Target, a deaminase from Actinosynnema: MRKLIFGMNVSVDGYVAAPGGDLGWSSPSDELFEWWLEREQAVELFLYGRGLWEAMSAHWPTADQLPGANAAEVAFARNWRETPKVVFTSSAIDVDWNTRVVSGDAVDEIARLRDGDGGPMRVGGARLGGAAVRAGLVDEYEIVTHPVLVGGGAPFFPALDGRVGLELVETRTFPGGVVLTRYGRR

Starting design, a 63-residue minibinder: MLSEEDLKILEKQLEAYRKYAKKNPGKRYAIMYYLFNQLFIAYDSDFDVKETLEIFEKFLKET

The predicted pose of the binder on its target:
Amino acid sequence: MRKLIFGMNVSVDGYVAAPGGDLGWSSPSDELFEWWLEREQAVELFLYGRGLWEAMSAHWPTADQLPGANAAEVAFARNWRETPKVVFTSSAIDVDWNTRVVSGDAVDEIARLRDGDGGPMRVGGARLGGAAVRAGLVDEYEIVTHPVLVGGGAPFFPALDGRVGLELVETRTFPGGVVLTRYGRR
Amino acid sequence: MLSEEDLKILEKQLEAYRKYAKKNPGKRYAIMYYLFNQLFIAYDSDFDVKETLEIFEKFLKET
């Protein structure tokens, strides 16, 4: 069994992007930024859509070489280069950094990976993560709530057909009124 | 090719970057890439990664 983790920066009213696509409200404190980098180091398998994988690939493989990189950035860059990744896309892409391409049903493959052996995996991005939520595949939620109501936009959670019970695992505050809530499956 | 709507989204990200970079000049690279990643976390394949990165990196050089 591999635990599937899904987490993002979210507004109080449950959005990952405001109307018109505004993401400016989610700018991190230093402590939050380093927490994200360190938290992602515990991941043993990353699951991405094409766009997010390409965006991560544009920076993280060489992030340890940039001026001013701190210990967390160096450790994450090294770890990210080596950590197994799956990218879900029907596009023909060249991959690097220990990455496998899956062109079939993403939900089916995530379910198969979840039933297999290994350490925790993380699904990246609201679209792929939302599909995993709808399929009941997410074991742990990491919700970093910023103190803003944005009134609409791109939701963190998709519409669900019924209630899903969760268990609080951790809460933590960050500068600026930002709150982490970690929930596990009941 | 970025649409007019896509450019509005990028302008919001660049405004966030400018504000944060002004307060934290030693972290310009880290914060720019954080905001760049947040865009693709929210929208995935709705943006062209290479074209968008070029815009963000040009803005980094100008800041």

The site combines a target loop running from G20 to P28, a helical stretch from R50 to H59, and a patch around M8, N9, A126 and R127. The binder lays its second helix across this surface, with its first helix beside the loop. All structures and binding outcomes here are computed rather than measured.

## Round 1

Can I order Y34→W/F36→H without worrying about losing binding?

Result: No, predicted binding drops sharply, and the variant has no reliable docked position. In the starting design, binder Y34 hydrogen-bonds to target N9 and packs on P28 and F33, while binder F36 rests on target A55. Tryptophan is bulkier and lacks the hydroxyl, and histidine is more polar than phenylalanine. Either could be responsible.

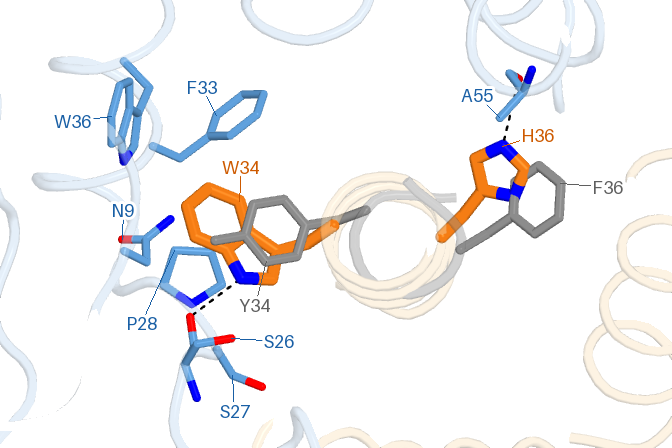
Y34→W/F36→H near target N9, P28, F33 and A55, with old side chains gray, new ones orange and target residues blue. In every panel, a dashed line is a polar contact in that particular model; the text counts only contacts that most of the models share.

## Round 2

Does Y34→R/L39→M/L53→F weaken the interaction?

Result: Yes, it is predicted to weaken greatly, again with no dependable placement. Arginine puts a flexible, charged chain where the binder's ring meets nonpolar target P28 and F33, a plausible mismatch. But binder L39, which lies against target L23, and L53, which grazes target A58, change too, so the cause stays open.

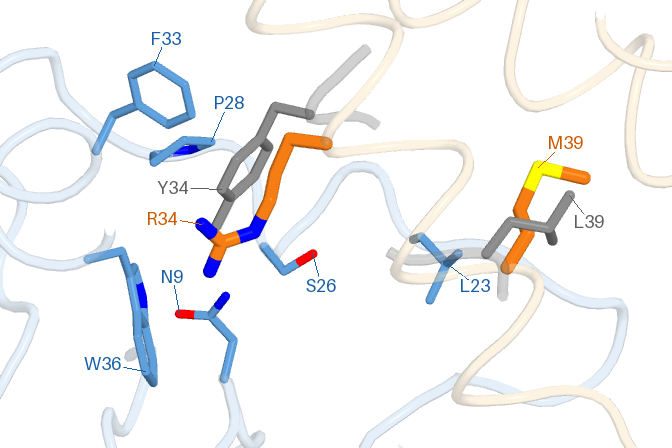
Y34→R/L39→M near target N9, L23, P28 and F33.

## Round 3

Does Y20→L retain, exceed or fall short of the starting design's binding?

Result: It exceeds it in the prediction. This first-helix position trades a hydrogen bond to the backbone of target P28 for packing against S27. Binder Y34 gives up target N9 and engages S26 and S27, while binder Q13 gains a hydrogen bond to the target's G21 backbone. The smaller leucine may let the binder settle better against the loop. Y20→L is carried forward.

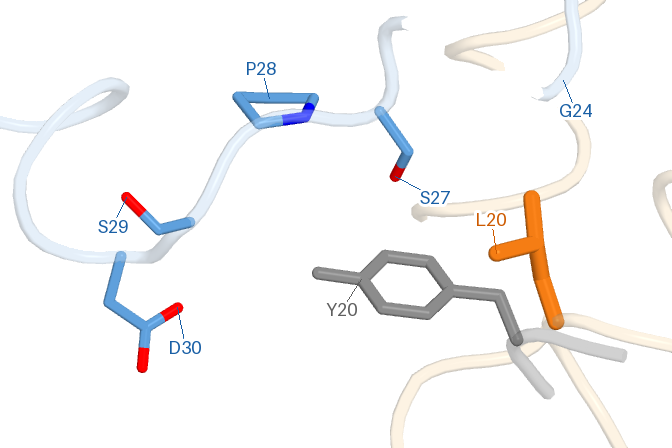
Y20→L beside target S27 and P28.

## Round 4

Can I order Y33→F/D46→K and expect binding to hold?

Result: No, binding is predicted to drop relative to the best design so far. In the second helix, phenylalanine keeps the contact with target H59 but loses L66. In the loop that follows, lysine forfeits the salt bridge between binder D46 and target R127. A positive charge near that arginine is a reasonable suspect, though the mutations are not tested separately.

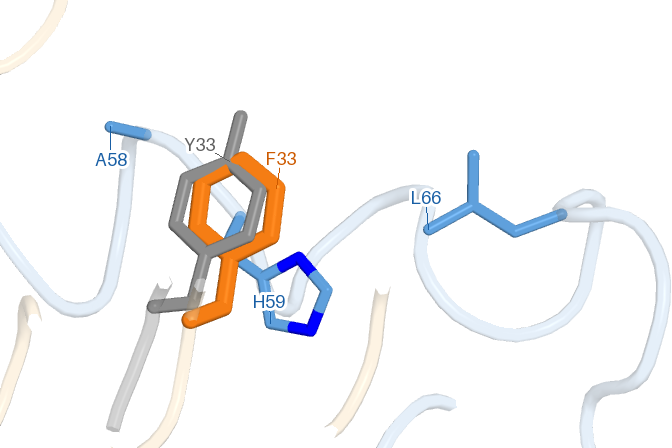
Y33→F near target A58, H59 and L66.

## Round 5

Does Q38→M/D44→E loosen the binder's hold on the target?

Result: Yes, the predicted loss is large, and no convincing complex emerges. Binder Q38 only brushes target N9, L23 and S26, but binder D44 hydrogen-bonds to the backbone of target G51 and L52. Backbone groups at the start of a helix suit a short, precisely placed carboxylate, so glutamate may overreach. The methionine could also contribute.

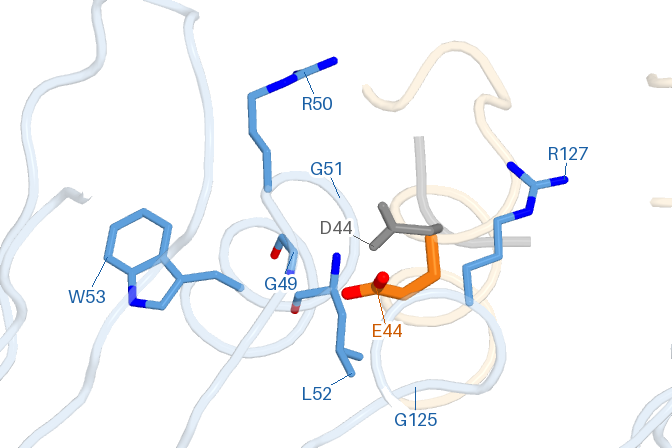
D44→E, laid onto the earlier design's pose, near target G49, G51 and L52.

## Round 6

Does G26→K retain, exceed or fall short of the binding of the best design so far?

Result: It retains about the same predicted binding. The glycine, in the loop between the binder's first and second helices, only skims target G68, and lysine finds no lasting partner. The position seems peripheral, and the mutation is not kept.

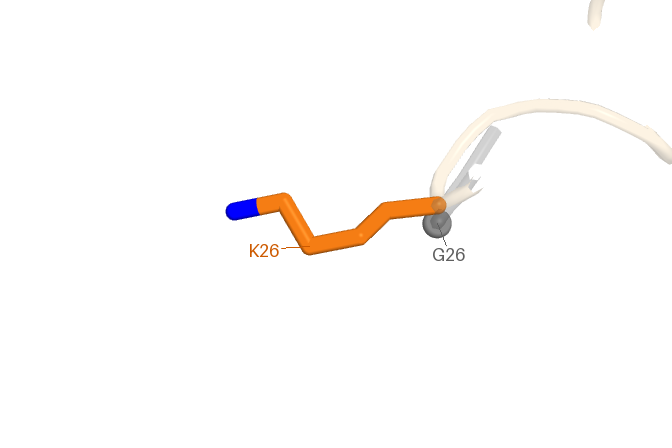
G26→K, with no target residue close enough to be drawn.

## Round 7

Can I order L39→F without giving up binding?

Result: No, computed binding drops. Both side chains pack on target L23 from the second helix, but with phenylalanine, binder Y43 loses its backbone hydrogen bond to target R127 and binder Y29 loses target L66. The rigid ring may nudge the helix out of place without finding a new partner.

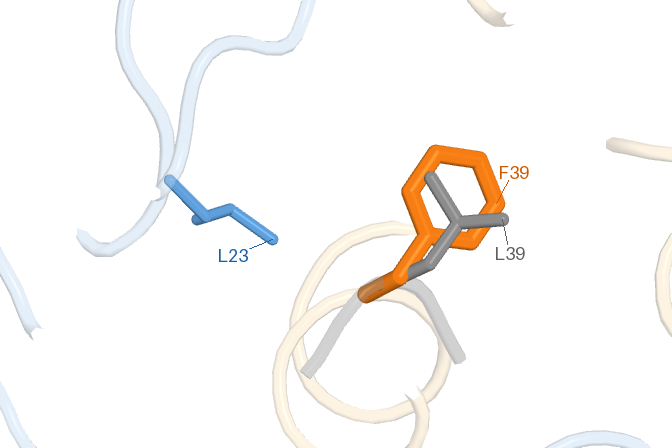
L39→F against target L23.

## Round 8

Does I41→M weaken the interaction?

Result: No, the modelled interaction tightens. Late in the second helix, methionine preserves isoleucine's packing on target M8 and L52 and its backbone hydrogen bond with A126, and also reaches G125. Binder D44 gains contact with target G49. A longer, unbranched chain probably fills this recess better. I41→M is kept.

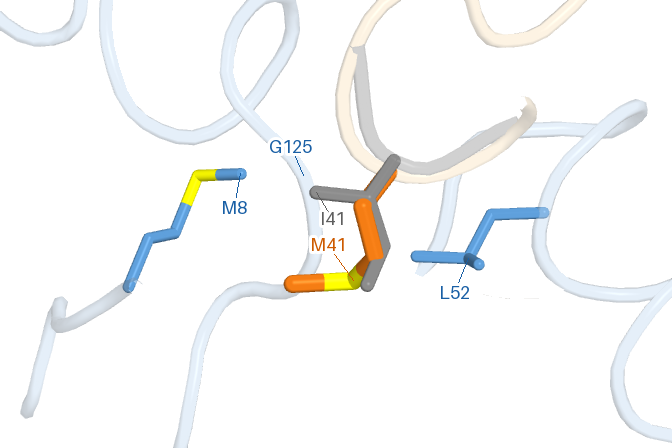
I41→M among target M8, L52 and G125.

## Round 9

Does A16→M match, beat or trail the best design so far?

Result: It trails in predicted binding. Alanine in the first helix hardly reaches target G24, whereas methionine packs against it. However, binder L35 loses target L23 and binder V49 loses target A55. The added bulk may wedge the binder away from its other contacts.

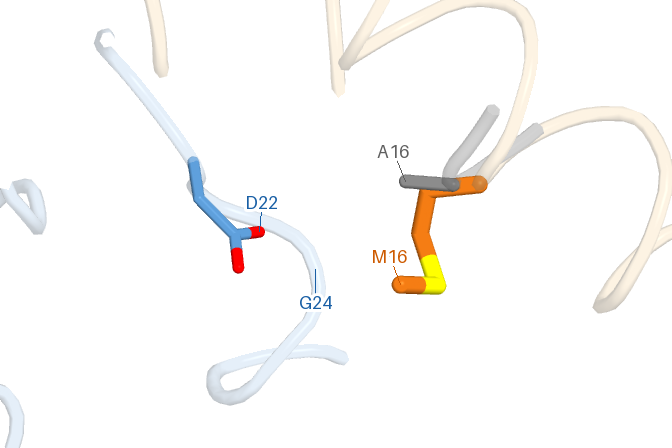
A16→M beside target D22 and G24.

## Round 10

Can I order Q13→N/A42→V without worrying about losing binding?

Result: Yes, predicted binding improves. At binder position 13, asparagine keeps glutamine's hydrogen bond to the target's G21 backbone and its packing on L23, and adds a bond to the L23 backbone. At position 42, valine packs on target V16 and A17, which alanine only grazes. A shorter amide and a slightly larger nonpolar group both look well suited, but their shares cannot be separated. Both are carried forward.

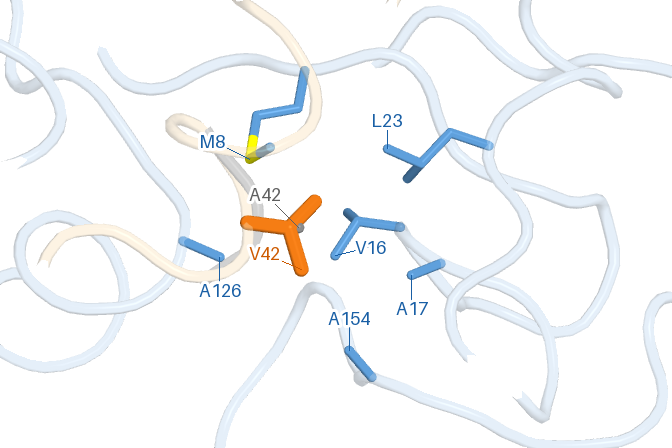
A42→V near target V16, A17 and A126.

## Round 11

Does Y34→F/Y43→K/D46→E weaken the interaction?

Result: Yes, and the predicted loss is large. Without the hydroxyl, binder position 34 loses its hydrogen bonds to target S26 and packs on P28 and F33. Lysine loses binder Y43's packing on target G21 and backbone bond to R127. Glutamate keeps binder D46's charge but not its salt bridge to target R127, suggesting that length matters. Any of these losses could contribute.

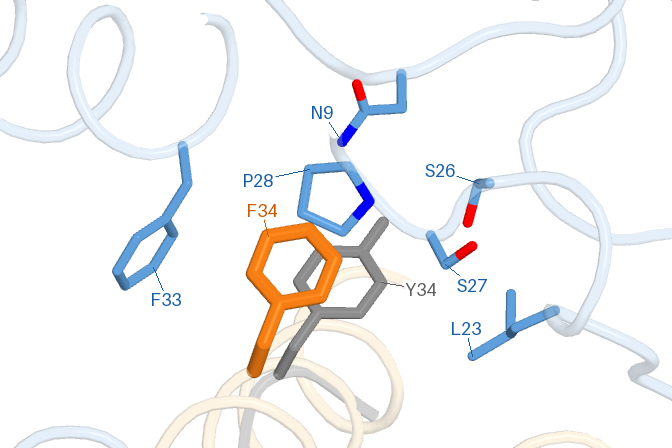
Y34→F near target S26, S27, P28 and F33.

## Round 12

Does I9→L/Y29→V/L35→W retain, exceed or fall short of the binding of the best design so far?

Result: It falls short in the prediction. Binder L9 adds target G20 to its G21 contact, and binder W35 spreads from target L23 onto G24 and S27. But binder V29 misses target P67, binder L20 loses target S27, and binder K27 switches its salt bridge from target D30 to E73. Tryptophan may crowd the loop, or losing the tyrosine may be the greater cost.

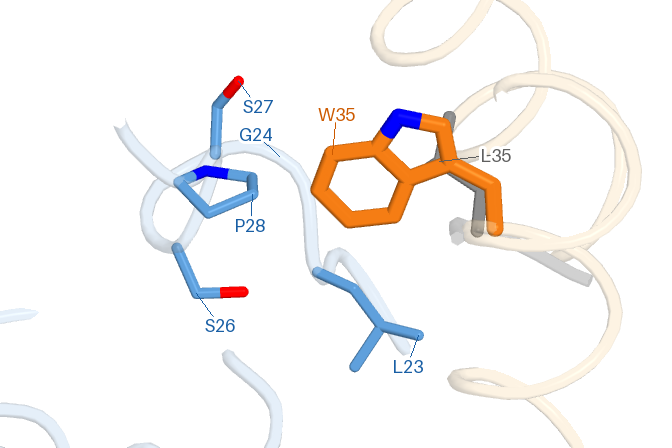
L35→W along target L23, G24 and S27.

## Round 13

Can I order K12→I/S45→D and expect to keep binding?

Result: Yes, predicted binding holds about steady. Isoleucine in the binder's first helix keeps lysine's contact with target D22 and adds G20. Aspartate in the loop after the second helix exchanges serine's hydrogen bond to the target's G51 backbone for a salt bridge with R50. The gains may simply offset what is given up, and the pair is not kept.

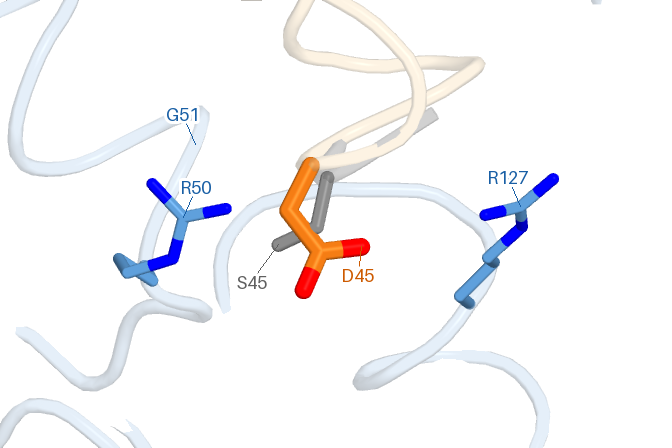
S45→D near target R50, G51 and R127.

## Round 14

Does Y34→L weaken the interaction?

Result: Yes, the computed interaction is weaker. Leucine packs on target P28 and F33 but loses tyrosine's hydrogen bonds to S26 and its packing on S26 and S27. Binder Q38 picks up a bond to target S26, apparently not enough to compensate. This lone mutation shows that tyrosine matters, probably because its ring and hydroxyl together fit the loop, a combination that tryptophan, arginine and phenylalanine also lack.

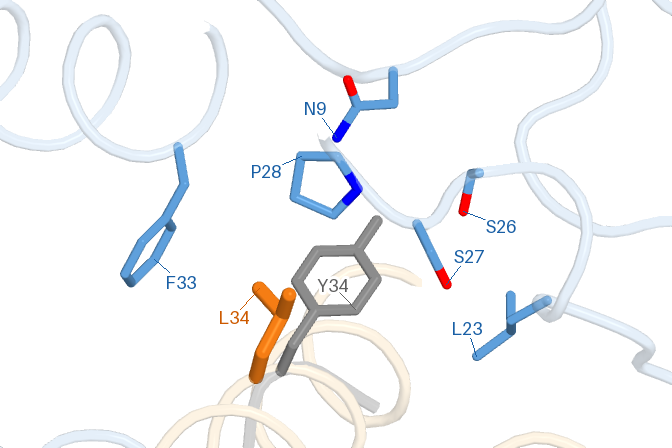
Y34→L near target S26, S27, P28 and F33.

## Round 15

Does L10→I/N37→I/S45→D match, beat or trail the best design so far?

Result: It beats it in predicted binding. Binder position 10 has no stable target contact before or after. At position 37, isoleucine packs on target A55, M56 and H59, a largely nonpolar surface that asparagine only skims. Binder D45 replaces serine's bond to the target's G51 backbone with salt bridges to R50 and R127. Both the packing and the charge pairing could help, but no mutation is isolated, and S45→D brings no net gain alongside K12→I in round 13. All three are kept.

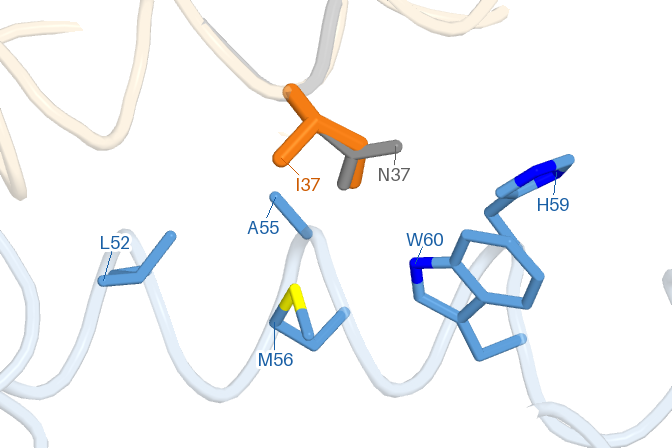
N37→I against target A55, M56 and H59.

## What the target asks of a binder

The best design overall carries L10→I/Q13→N/Y20→L/N37→I/I41→M/A42→V/S45→D. It is predicted to bind far better than the starting design, with a confidently modelled interface.

Final design: MLSEEDLKIIEKNLEAYRKLAKKNPGKRYAIMYYLFIQLFMVYDDDFDVKETLEIFEKFLKET

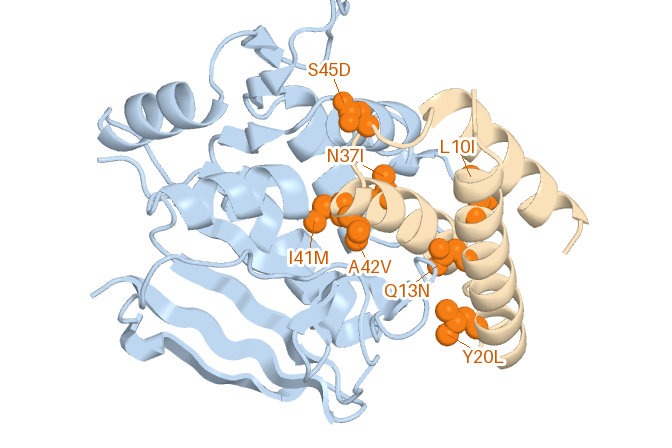
The final complex, with the target pale blue, the binder pale orange and the side chains that differ from the start as orange spheres.

The predictions favor a mostly nonpolar second helix with side chains sized to their spaces. Binder M41 reaches target M8, L52 and G125, and binder L39 suits target L23 better than phenylalanine does. Binder F36, I37 and F40 cover the target helix around A55, while binder V42 meets target V16 and A17. The evidence for I37 and V42 comes only from combined mutations.

Along the target's G20 to P28 loop, the predictions favor tyrosine at binder position 34, leucine at 20 and a small residue at 16. Asparagine at 13, also introduced in combination, offers hydrogen bonds to the loop's backbone.

After the second helix, they favor short acidic side chains, with binder D44 on the backbone of target G51 and L52, and binder D45 and D46 facing the target's arginines. Variants that lengthen D44 or D46, or reverse the charge at 46, fare worse, though always alongside other changes. Replacing binder Y34 and adding bulk at 16 or 39 are the clearest things to avoid, since even a new contact can accompany weaker predicted binding when established ones are lost.